# An antibody interface around an arginine-bearing loop of an AMP-binding protein

An arginine, set beside a leucine and two acidic residues in a loop that follows a helix, distinguished the site studied on this AMP-binding protein from Gammaproteobacteria. The binder was an antibody Fv, numbered here sequentially along each of its heavy and light chains. All structures and effects described were predicted by computation, and none was tested experimentally.

Target sequence: TPDNIALVFEGEELTYRELNERANQLAHAIRQNYQQQCNQPMPADTLVALYLERSLEMVISILAILKAGGAYVPISPEYPPERTVFILNDTKAPLLVTQRQHLTVLEELLSDELRAPLLMVADGEQVTEGLPIENLESVSGSGDLAYVIYTSGTTGQPKGV

Starting Fv: VH: QVQLQQSGAELVKPGASVKLSCKASGYTFTDYDNQWVKQRPGQGLEWIGEIIVSNGLTNYNQKFKGKATLTVDTSSSTAYMQLSSLTSEDSAVYYCANVKRPEIYWGQGTTLTVSS VL: DVVMTQTPLSLPVSLGDQASISCRSSQSLVDNYGNTSLHWYLQKPGQSPKLLIYKVSKRYSGVPDRFSGSGSGTDFTLKISRVEAEDLGVYFCSQTRQITITFGGGTKLEIK

Co-folded model of the target and the binder:
């Protein structure tokens, strides 16, 4: 049921309704950010990198990317810098979702990139302020890509939903 | 020694399609982002779009959506650009480039002439 | 799309002169990381374009130190301290702040 607890992390709890509503708001923010930067709607299977600590925000962000029709590329902040840069260069993800605490590290990592991913900061009350909480209309087609993960080594392994 | 060899000059009629190629050698093709740029005589450069070689995803300049289609064949280390419904406005030199932080390797260009 | 405006369109010089080329963008090129995604290319006669300066002021590998870039926000400048014959050609600024890359119209550096 929508009022049952869906997610618990380090003493914080979200119901299914709360999780869905926050994911919908962030999905709208993702689509708007892409439209503003690319002057076109976000295509299905657009890669969105996640540079986040494990958190409620991480789960919300994963769901938001999927709801927006994109595919997520998870990158742990604990990875060596070379691995982070490799993943970003290999995927060419147009968007990166992160937390404010990581901005200085990312600025240094990306200082030599001709093209850095567009940045969204996922933490902070105003990120989704005023955005719709309703489910989004699907932009996905058959054979949609859901995520790209990197296992030991450097090879991505995309899978559809 | 890194090289990016483009296909030769093309003379085509209006309304036809053409497929230009860009063959890489001397490096791992899948490490790079393949990009295409148009240059009309005496004019500036226009970015057409890119294809991410490792996964085949594309980004296009909106101006060229429906005009250009980018593909790759990783087995031959070759990128392709197809231009459709050709008009005299498509007559230009087309460059491909392979981009990896901050390295850029350019092809020599392919001259396309659209003439009746 | 971000519009890039270069001036002058043609810049006649004598060898050994200083040259200065201006580029203005229709919107700020500062990204959310704090980096500025403005780059300079040189296209010599009969050749493909080549990267000279990236991120406003960083010289690409093998580029002589007589080339320097500066600027911020929307206004940028490329300077050549002492022009040599191999510097002749067309200079383009370019932005990568957005997914769609755009270029300035070019500045032809030529001997007067």
């Amino acid at each position: 049921t929508p009022d049952n607890i869906a997610l618990v992390f380090e003493g914080e709890e979200l119901t299914y309704r709360e999780l869905n509503e926050r994911a919908n708001q962030l999905a709208h923010a993702i689509r708007q950010n892409y439209q503003q930067q690319c002057n076109q709607p976000m295509p299905a299977d657009t890669l969105v990198a996640l540079y986040l600590e494990r958190s409620l925000e991480m789960v919300i962000s994963i769901l938001a990317i999927l709801k927006a029709g994109g595919a997520y590329v998870p990158i742990s902040p604990e990875y060596p810098p070379e691995r982070t840069v490799f993943i970003l260069n290999d995927t060419k993800a147009p968007l990166l979702v992160t937390q404010r605490q990581h901005l200085t590290v990312l600025e240094e990592l990306l200082s030599d990139e001709l093209r850095a991913p567009l940045l969204m900061v996922a933490d902070g009350e105003q990120v989704t302020e005023g955005l719709p909480i309703e489910n989004l209309e699907s932009v996905s087609g058959s054979g949609d890509l859901a995520y790209v993960i990197y296992t030991s080594g450097t090879t991505g392994q995309p899978k559809g939903v | 020694q890194v090289q990016l060899q483009q296909s030769g000059a093309e003379l085509v009629k209006p309304g036809a399609s053409v497929k230009l190629s860009c063959k890489a050698s001397g490096y791992t093709f899948t490490d790079y982002d393949n990009q295409w740029v148009k240059q009309r005589p005496g004019q500036g450069l226009e970015w057409i779009g890119e294809i991410i070689v490792s996964n085949g995803l594309t980004n296009y300049n909106q101006k060229f959506k429906g005009k250009a289609t980018l593909t790759v064949d990783t087995s031959s280390s070759t990128a392709y650009m197809q231009l459709s419904s050709l008009t005299s406005e498509d007559s230009a030199v087309y460059y491909c480039a392979n981009v990896k932080r901050p390295e850029i390797y350019w092809g020599q260009g392919t001259t396309l002439t659209v003439s009746s | 799309d971000v519009v890039m405006t270069q001036t002058p369109l043609s810049l006649p010089v004598s060898l050994g002169d200083q040259a200065s080329i201006s580029c203005r963008s229709s919107q700020s090129l500062v990204d959310n990381y704090g980096n500025t995604s403005l780059h300079w290319y040189l296209q010599k006669p009969g050749q493909s374009p080549k990267l000279l300066i990236y991120k406003v002021s960083k010289r690409y590998s093998g580029v002589p130190d007589r080339f320097s870039g500066s600027g911020s926000g929307t206004d940028f400048t490329l300077k050549i301290s002492r022009v040599e014959a191999e510097d002749l050609g067309v200079y383009f600024c370019s932005q990568t702040r957005q997914i769609t890359i755009t270029f300035g119209g070019g500045t032809k550096l030529e001997i007067k």

In the starting model, target Arg115 formed a salt bridge with heavy Glu50, while target Leu114 lay among side chains from both chains. Each design was made from the best one so far, termed the template.

## The light-chain face and its margins

Judged against the template, light Tyr33Asn conferred greatly diminished predicted binding. In CDR-L1, the tyrosine had rested against target Leu106, Glu107, Leu110, Ala116 and Leu119 and hydrogen-bonded to the Pro117 backbone. The variant could not be placed reliably, plausibly because a small amide cannot cover this largely hydrophobic patch.

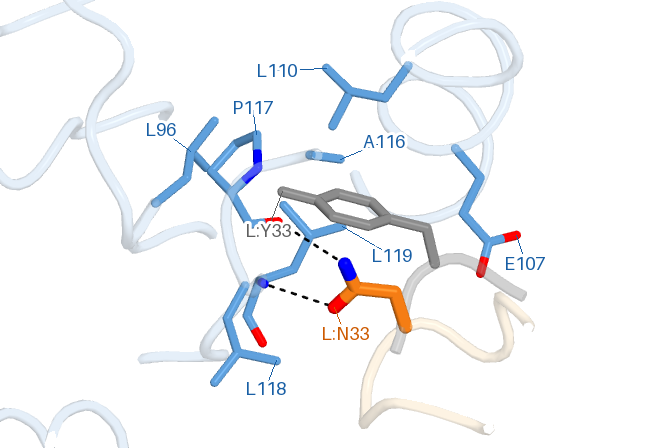
Light Tyr33Asn, with the old side chain in gray, the new in orange and target residues, including Leu110, Pro117 and Leu119, in blue. Dashes in these pictures mark polar contacts in a single prediction; the text follows the consensus of the predictions, so the two can differ.

With light Tyr60Lys, predicted binding stayed about level, and the template was retained. Neither side chain engaged the target steadily from this CDR-L2 position, which probably explained the tolerance, although heavy Arg101 lost some contact with target Leu109 and Asp112.

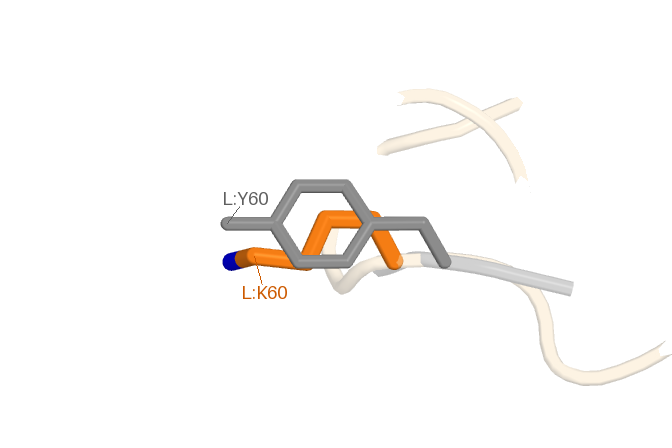
Light Tyr60Lys, with no target residue near enough to be drawn.

In the light Gln98Trp variant, modelled recognition of the target was poorer. Both residues lay against target Gln37, but their CDR-L3 neighbours suffered: light Arg97 lost its hydrogen bond to Gln37, and light Ile99 its contact with target Pro94. The bulky indole may have disturbed the loop more than new heavy-chain hydrogen bonds to target Tyr34 and Lys92 could offset.

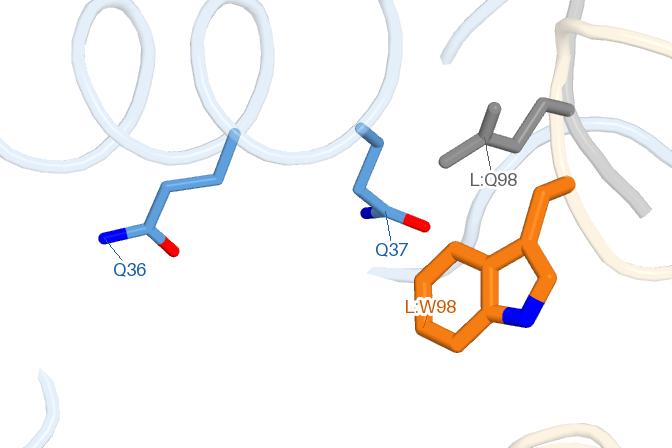
Light Gln98Trp beside target Gln36 and Gln37.

Relative to the template, light Tyr54Leu conferred diminished predicted binding. This framework tyrosine had contacted target Asp112 and Leu114 and hydrogen-bonded to the aspartate. Leucine offers neither a flat ring nor a hydroxyl, which may be why no dependable complex emerged.

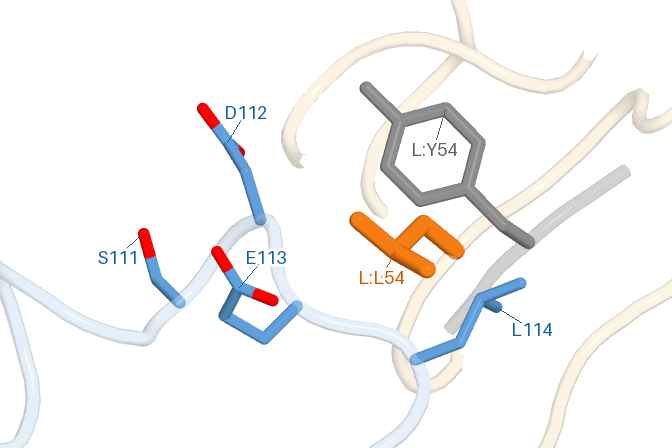
Light Tyr54Leu with target Ser111, Asp112, Glu113 and Leu114.

For light Ile101Pro, computed binding stayed put, and the substitution was not kept. Isoleucine had leaned on target Arg115 from CDR-L3, whereas proline only grazed it. Either that packing mattered little, or a new contact between light Tyr33 and target Pro117 compensated.

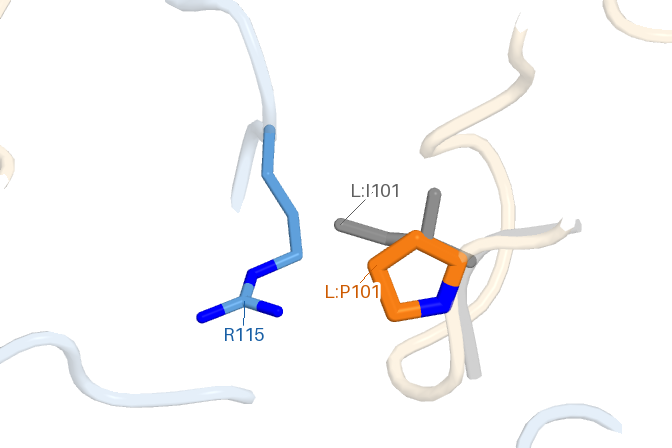
Light Ile101Pro beside target Arg115.

In the light Asn35Arg variant, predicted recognition was far poorer. The CDR-L1 asparagine had only skimmed target Glu107, Leu110 and Ser111, at the end of the helix. The variant had no reliable placement, suggesting that a long side chain did not fit there despite the nearby opposite charge.

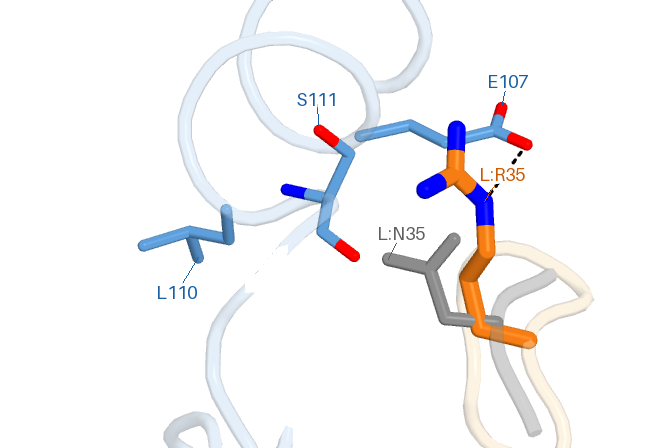
Light Asn35Arg with target Glu107, Leu110 and Ser111.

## CDR-L3 and the residues around the target loop

Judged against the template, light Gln98His conferred improved predicted binding, and this design became the template. Glutamine had lain against target Gln37, whereas histidine made only glancing contact with target Arg115. Heavy Asp33, Ser54 and Leu57 also lost their respective contacts with target Lys92, Asp90 and Leu47. These changes suggested a somewhat reseated Fv but did not explain the gain.

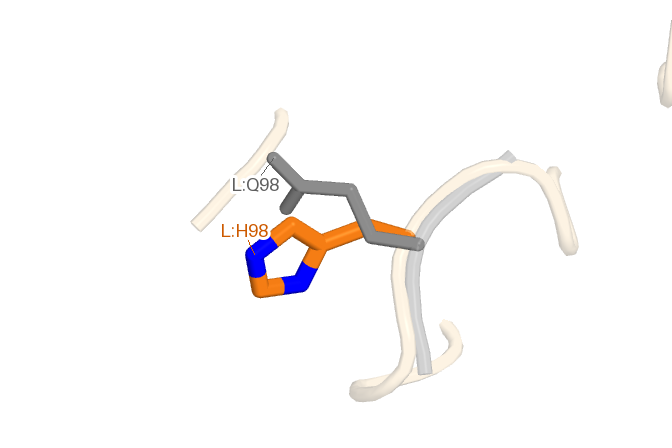
Light Gln98His, with the old binder laid onto the new pose and no target residue near enough to be drawn.

With light His39Tyr, predicted binding went down sharply. In the new template, this CDR-L1 histidine lay just within reach of target Leu114. The larger tyrosine may have crowded the leucine, although the variant gave no trustworthy arrangement in which to check this.

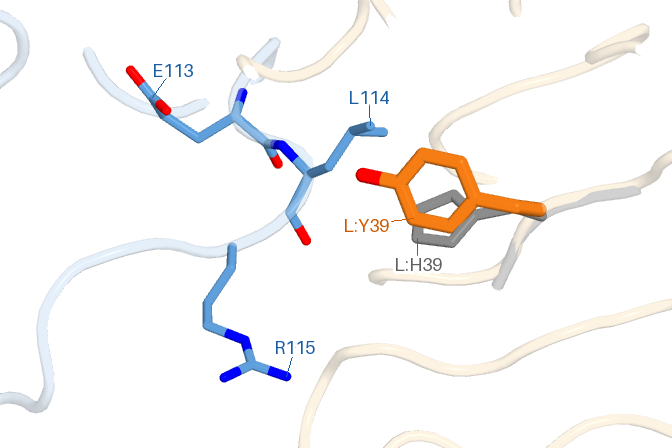
Light His39Tyr laid onto the earlier design's pose, with target Glu113, Leu114 and Arg115.

In the light Ile99Leu variant, modelled recognition was poorer. The backbone hydrogen bond to target Arg115 persisted, the leucine reached target Cys38, and light Leu51 gained contact with target Leu114. The contacts therefore did not account for the decline; possibly the β-branched isoleucine better supported the shape of CDR-L3.

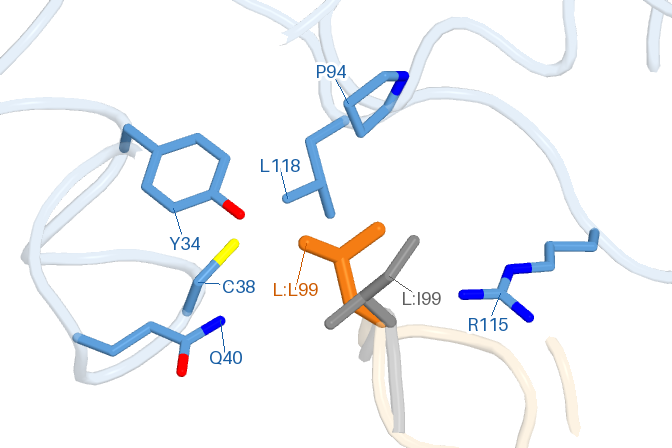
Light Ile99Leu, with the old binder laid onto the new pose, near target Cys38, Pro94 and Arg115.

Compared with the template, light Arg97Met conferred greatly diminished predicted binding. The arginine had no stable target partner in this template, and methionine merely brushed target Gln37. The Fv shifted, however, gaining contacts with target Asp90, Lys92 and Leu114, while light Tyr33 left target Leu106 and Ala116 and light Asn35 lost its hydrogen bond to target Glu107. The arginine may thus have helped indirectly to position CDR-L1.

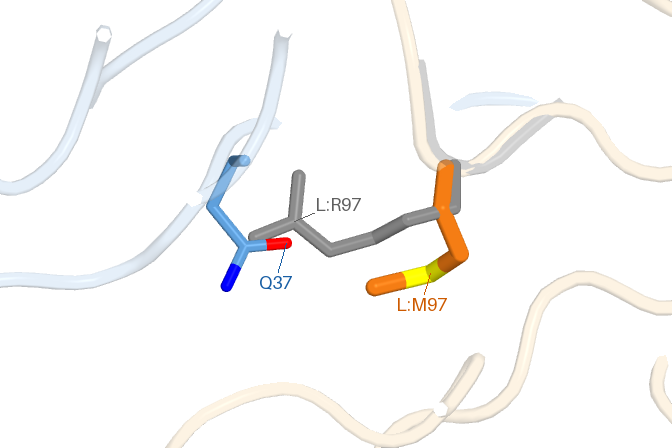
Light Arg97Met, with the old binder laid onto the new pose, near target Gln37.

## The helix end and the heavy-chain loops

For light Asn35Tyr, computed binding fell steeply. Both residues hydrogen-bonded to the backbone of target Glu107 and lay against Glu107 and Ser111, and light Arg97 even regained its bond to target Gln37. The contacts left the loss unexplained, although the arginine and tyrosine results together pointed to a limit on size.

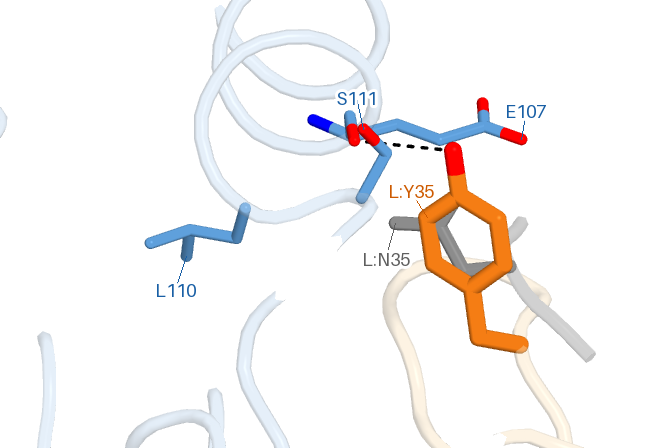
Light Asn35Tyr with target Glu107, Leu110 and Ser111.

In the heavy Glu50Tyr variant, predicted recognition was far poorer. The substitution removed the CDR-H2 carboxylate paired with target Arg115, and no well-defined complex remained. A bulky, neutral ring presumably left the arginine without its countercharge.

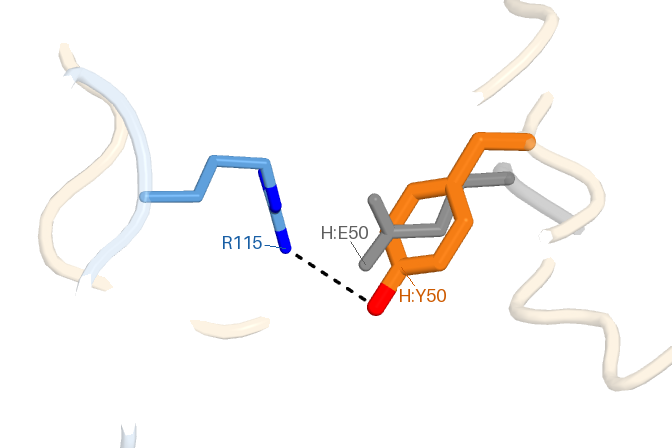
Heavy Glu50Tyr beside target Arg115.

Judged against the template that now carried light His98, light Asn35Arg again conferred greatly diminished predicted binding. Here the asparagine had fitted against target Glu107 and Ser111, bonding to the backbone of the former. Arginine once more prevented a reliable placement, consistent with a preference for a compact residue.

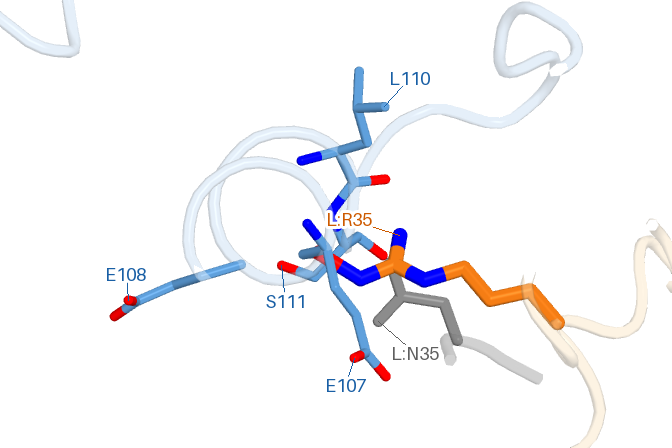
Light Asn35Arg with target Glu107, Glu108, Leu110 and Ser111.

With heavy Pro102Asn, predicted binding went up, and the substitution was carried forward in the template. Both residues made only marginal contact with target Asp112 and Leu114, but the adjacent heavy Arg101 gained a backbone-to-backbone hydrogen bond with Leu114. Removing the proline ring may have freed CDR-H3 to align with the target loop.

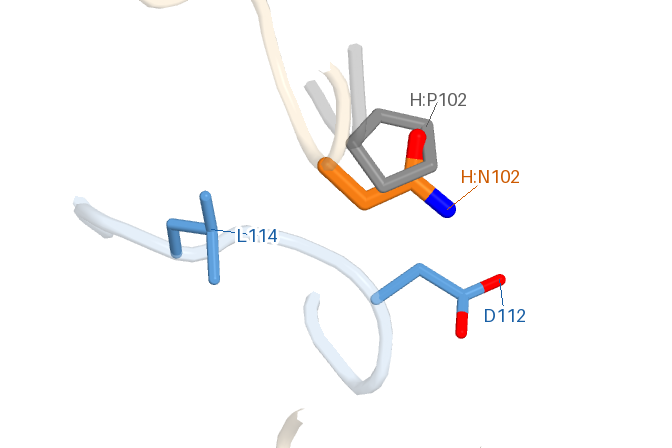
Heavy Pro102Asn near target Asp112 and Leu114.

## Nonpolar contacts of CDR-L1 and CDR-L3

In the light Tyr33Met variant, modelled recognition was far poorer. Methionine reached target Glu107, Leu110 and Leu119, but lacked the tyrosine's contacts with Leu106 and Ala116 and its hydrogen bond to Pro117. The Fv moved, exchanging several heavy-chain contacts for others. Since both a polar and a hydrophobic replacement fared badly, the site probably favored the combination of ring and hydroxyl.

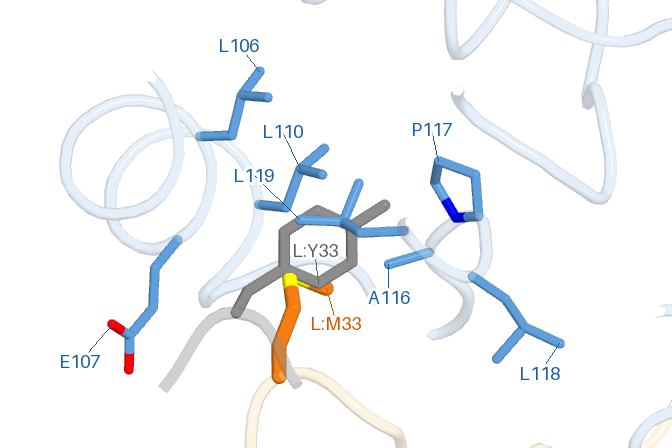
Light Tyr33Met with target Leu106, Leu110, Ala116, Pro117 and Leu119.

Relative to the template, light Ile99Asp conferred diminished predicted binding. Aspartate kept the backbone hydrogen bond to target Arg115 but lost the contact that isoleucine now made with target Cys38. Heavy Leu57 also parted from target Pro94, and heavy Thr58 and Asn59 from target Gln40. Charge may have suited this spot poorly, although the leucine result implied that shape mattered too.

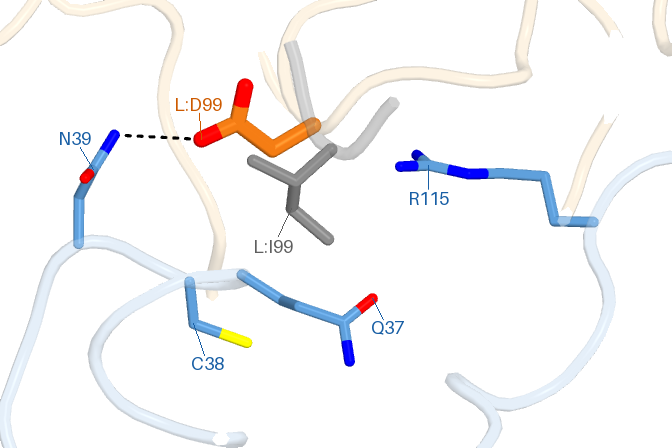
Light Ile99Asp with target Gln37, Cys38, Asn39 and Arg115.

## The interface as a whole

The best design combined light Gln98His with heavy Pro102Asn. It was predicted to bind far better than the starting Fv, and its interface was modelled with moderate confidence.

Final Fv: VH: QVQLQQSGAELVKPGASVKLSCKASGYTFTDYDNQWVKQRPGQGLEWIGEIIVSNGLTNYNQKFKGKATLTVDTSSSTAYMQLSSLTSEDSAVYYCANVKRNEIYWGQGTTLTVSS VL: DVVMTQTPLSLPVSLGDQASISCRSSQSLVDNYGNTSLHWYLQKPGQSPKLLIYKVSKRYSGVPDRFSGSGSGTDFTLKISRVEAEDLGVYFCSQTRHITITFGGGTKLEIK

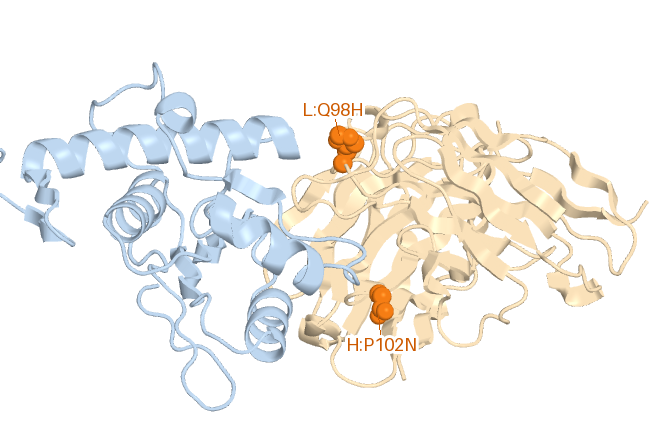
The final complex, with the target in pale blue, the binder in pale orange and the side chains from light Gln98His and heavy Pro102Asn as orange spheres.

The predictions favored a binder that held both the target loop and the helix before it. At the loop, this meant a carboxylate at heavy 50 for target Arg115, tyrosine at light 54 against target Asp112 and Leu114, and histidine rather than tyrosine at light 39. At the helix, it meant tyrosine at light 33 over the leucine-rich patch and a compact asparagine at light 35. Backbone hydrogen bonds to target Leu114 and Arg115 completed the site, with asparagine preferred to proline at heavy 102, histidine preferred at light 98 and isoleucine at light 99.

The models disfavored added bulk at light 35 and 39, tryptophan at light 98, loss of either contacting tyrosine or of the heavy Glu50 salt bridge, and methionine in place of light Arg97, even though that arginine had no steady contact. Light 60 and 101 each tolerated the one substitution tried, without predicted benefit.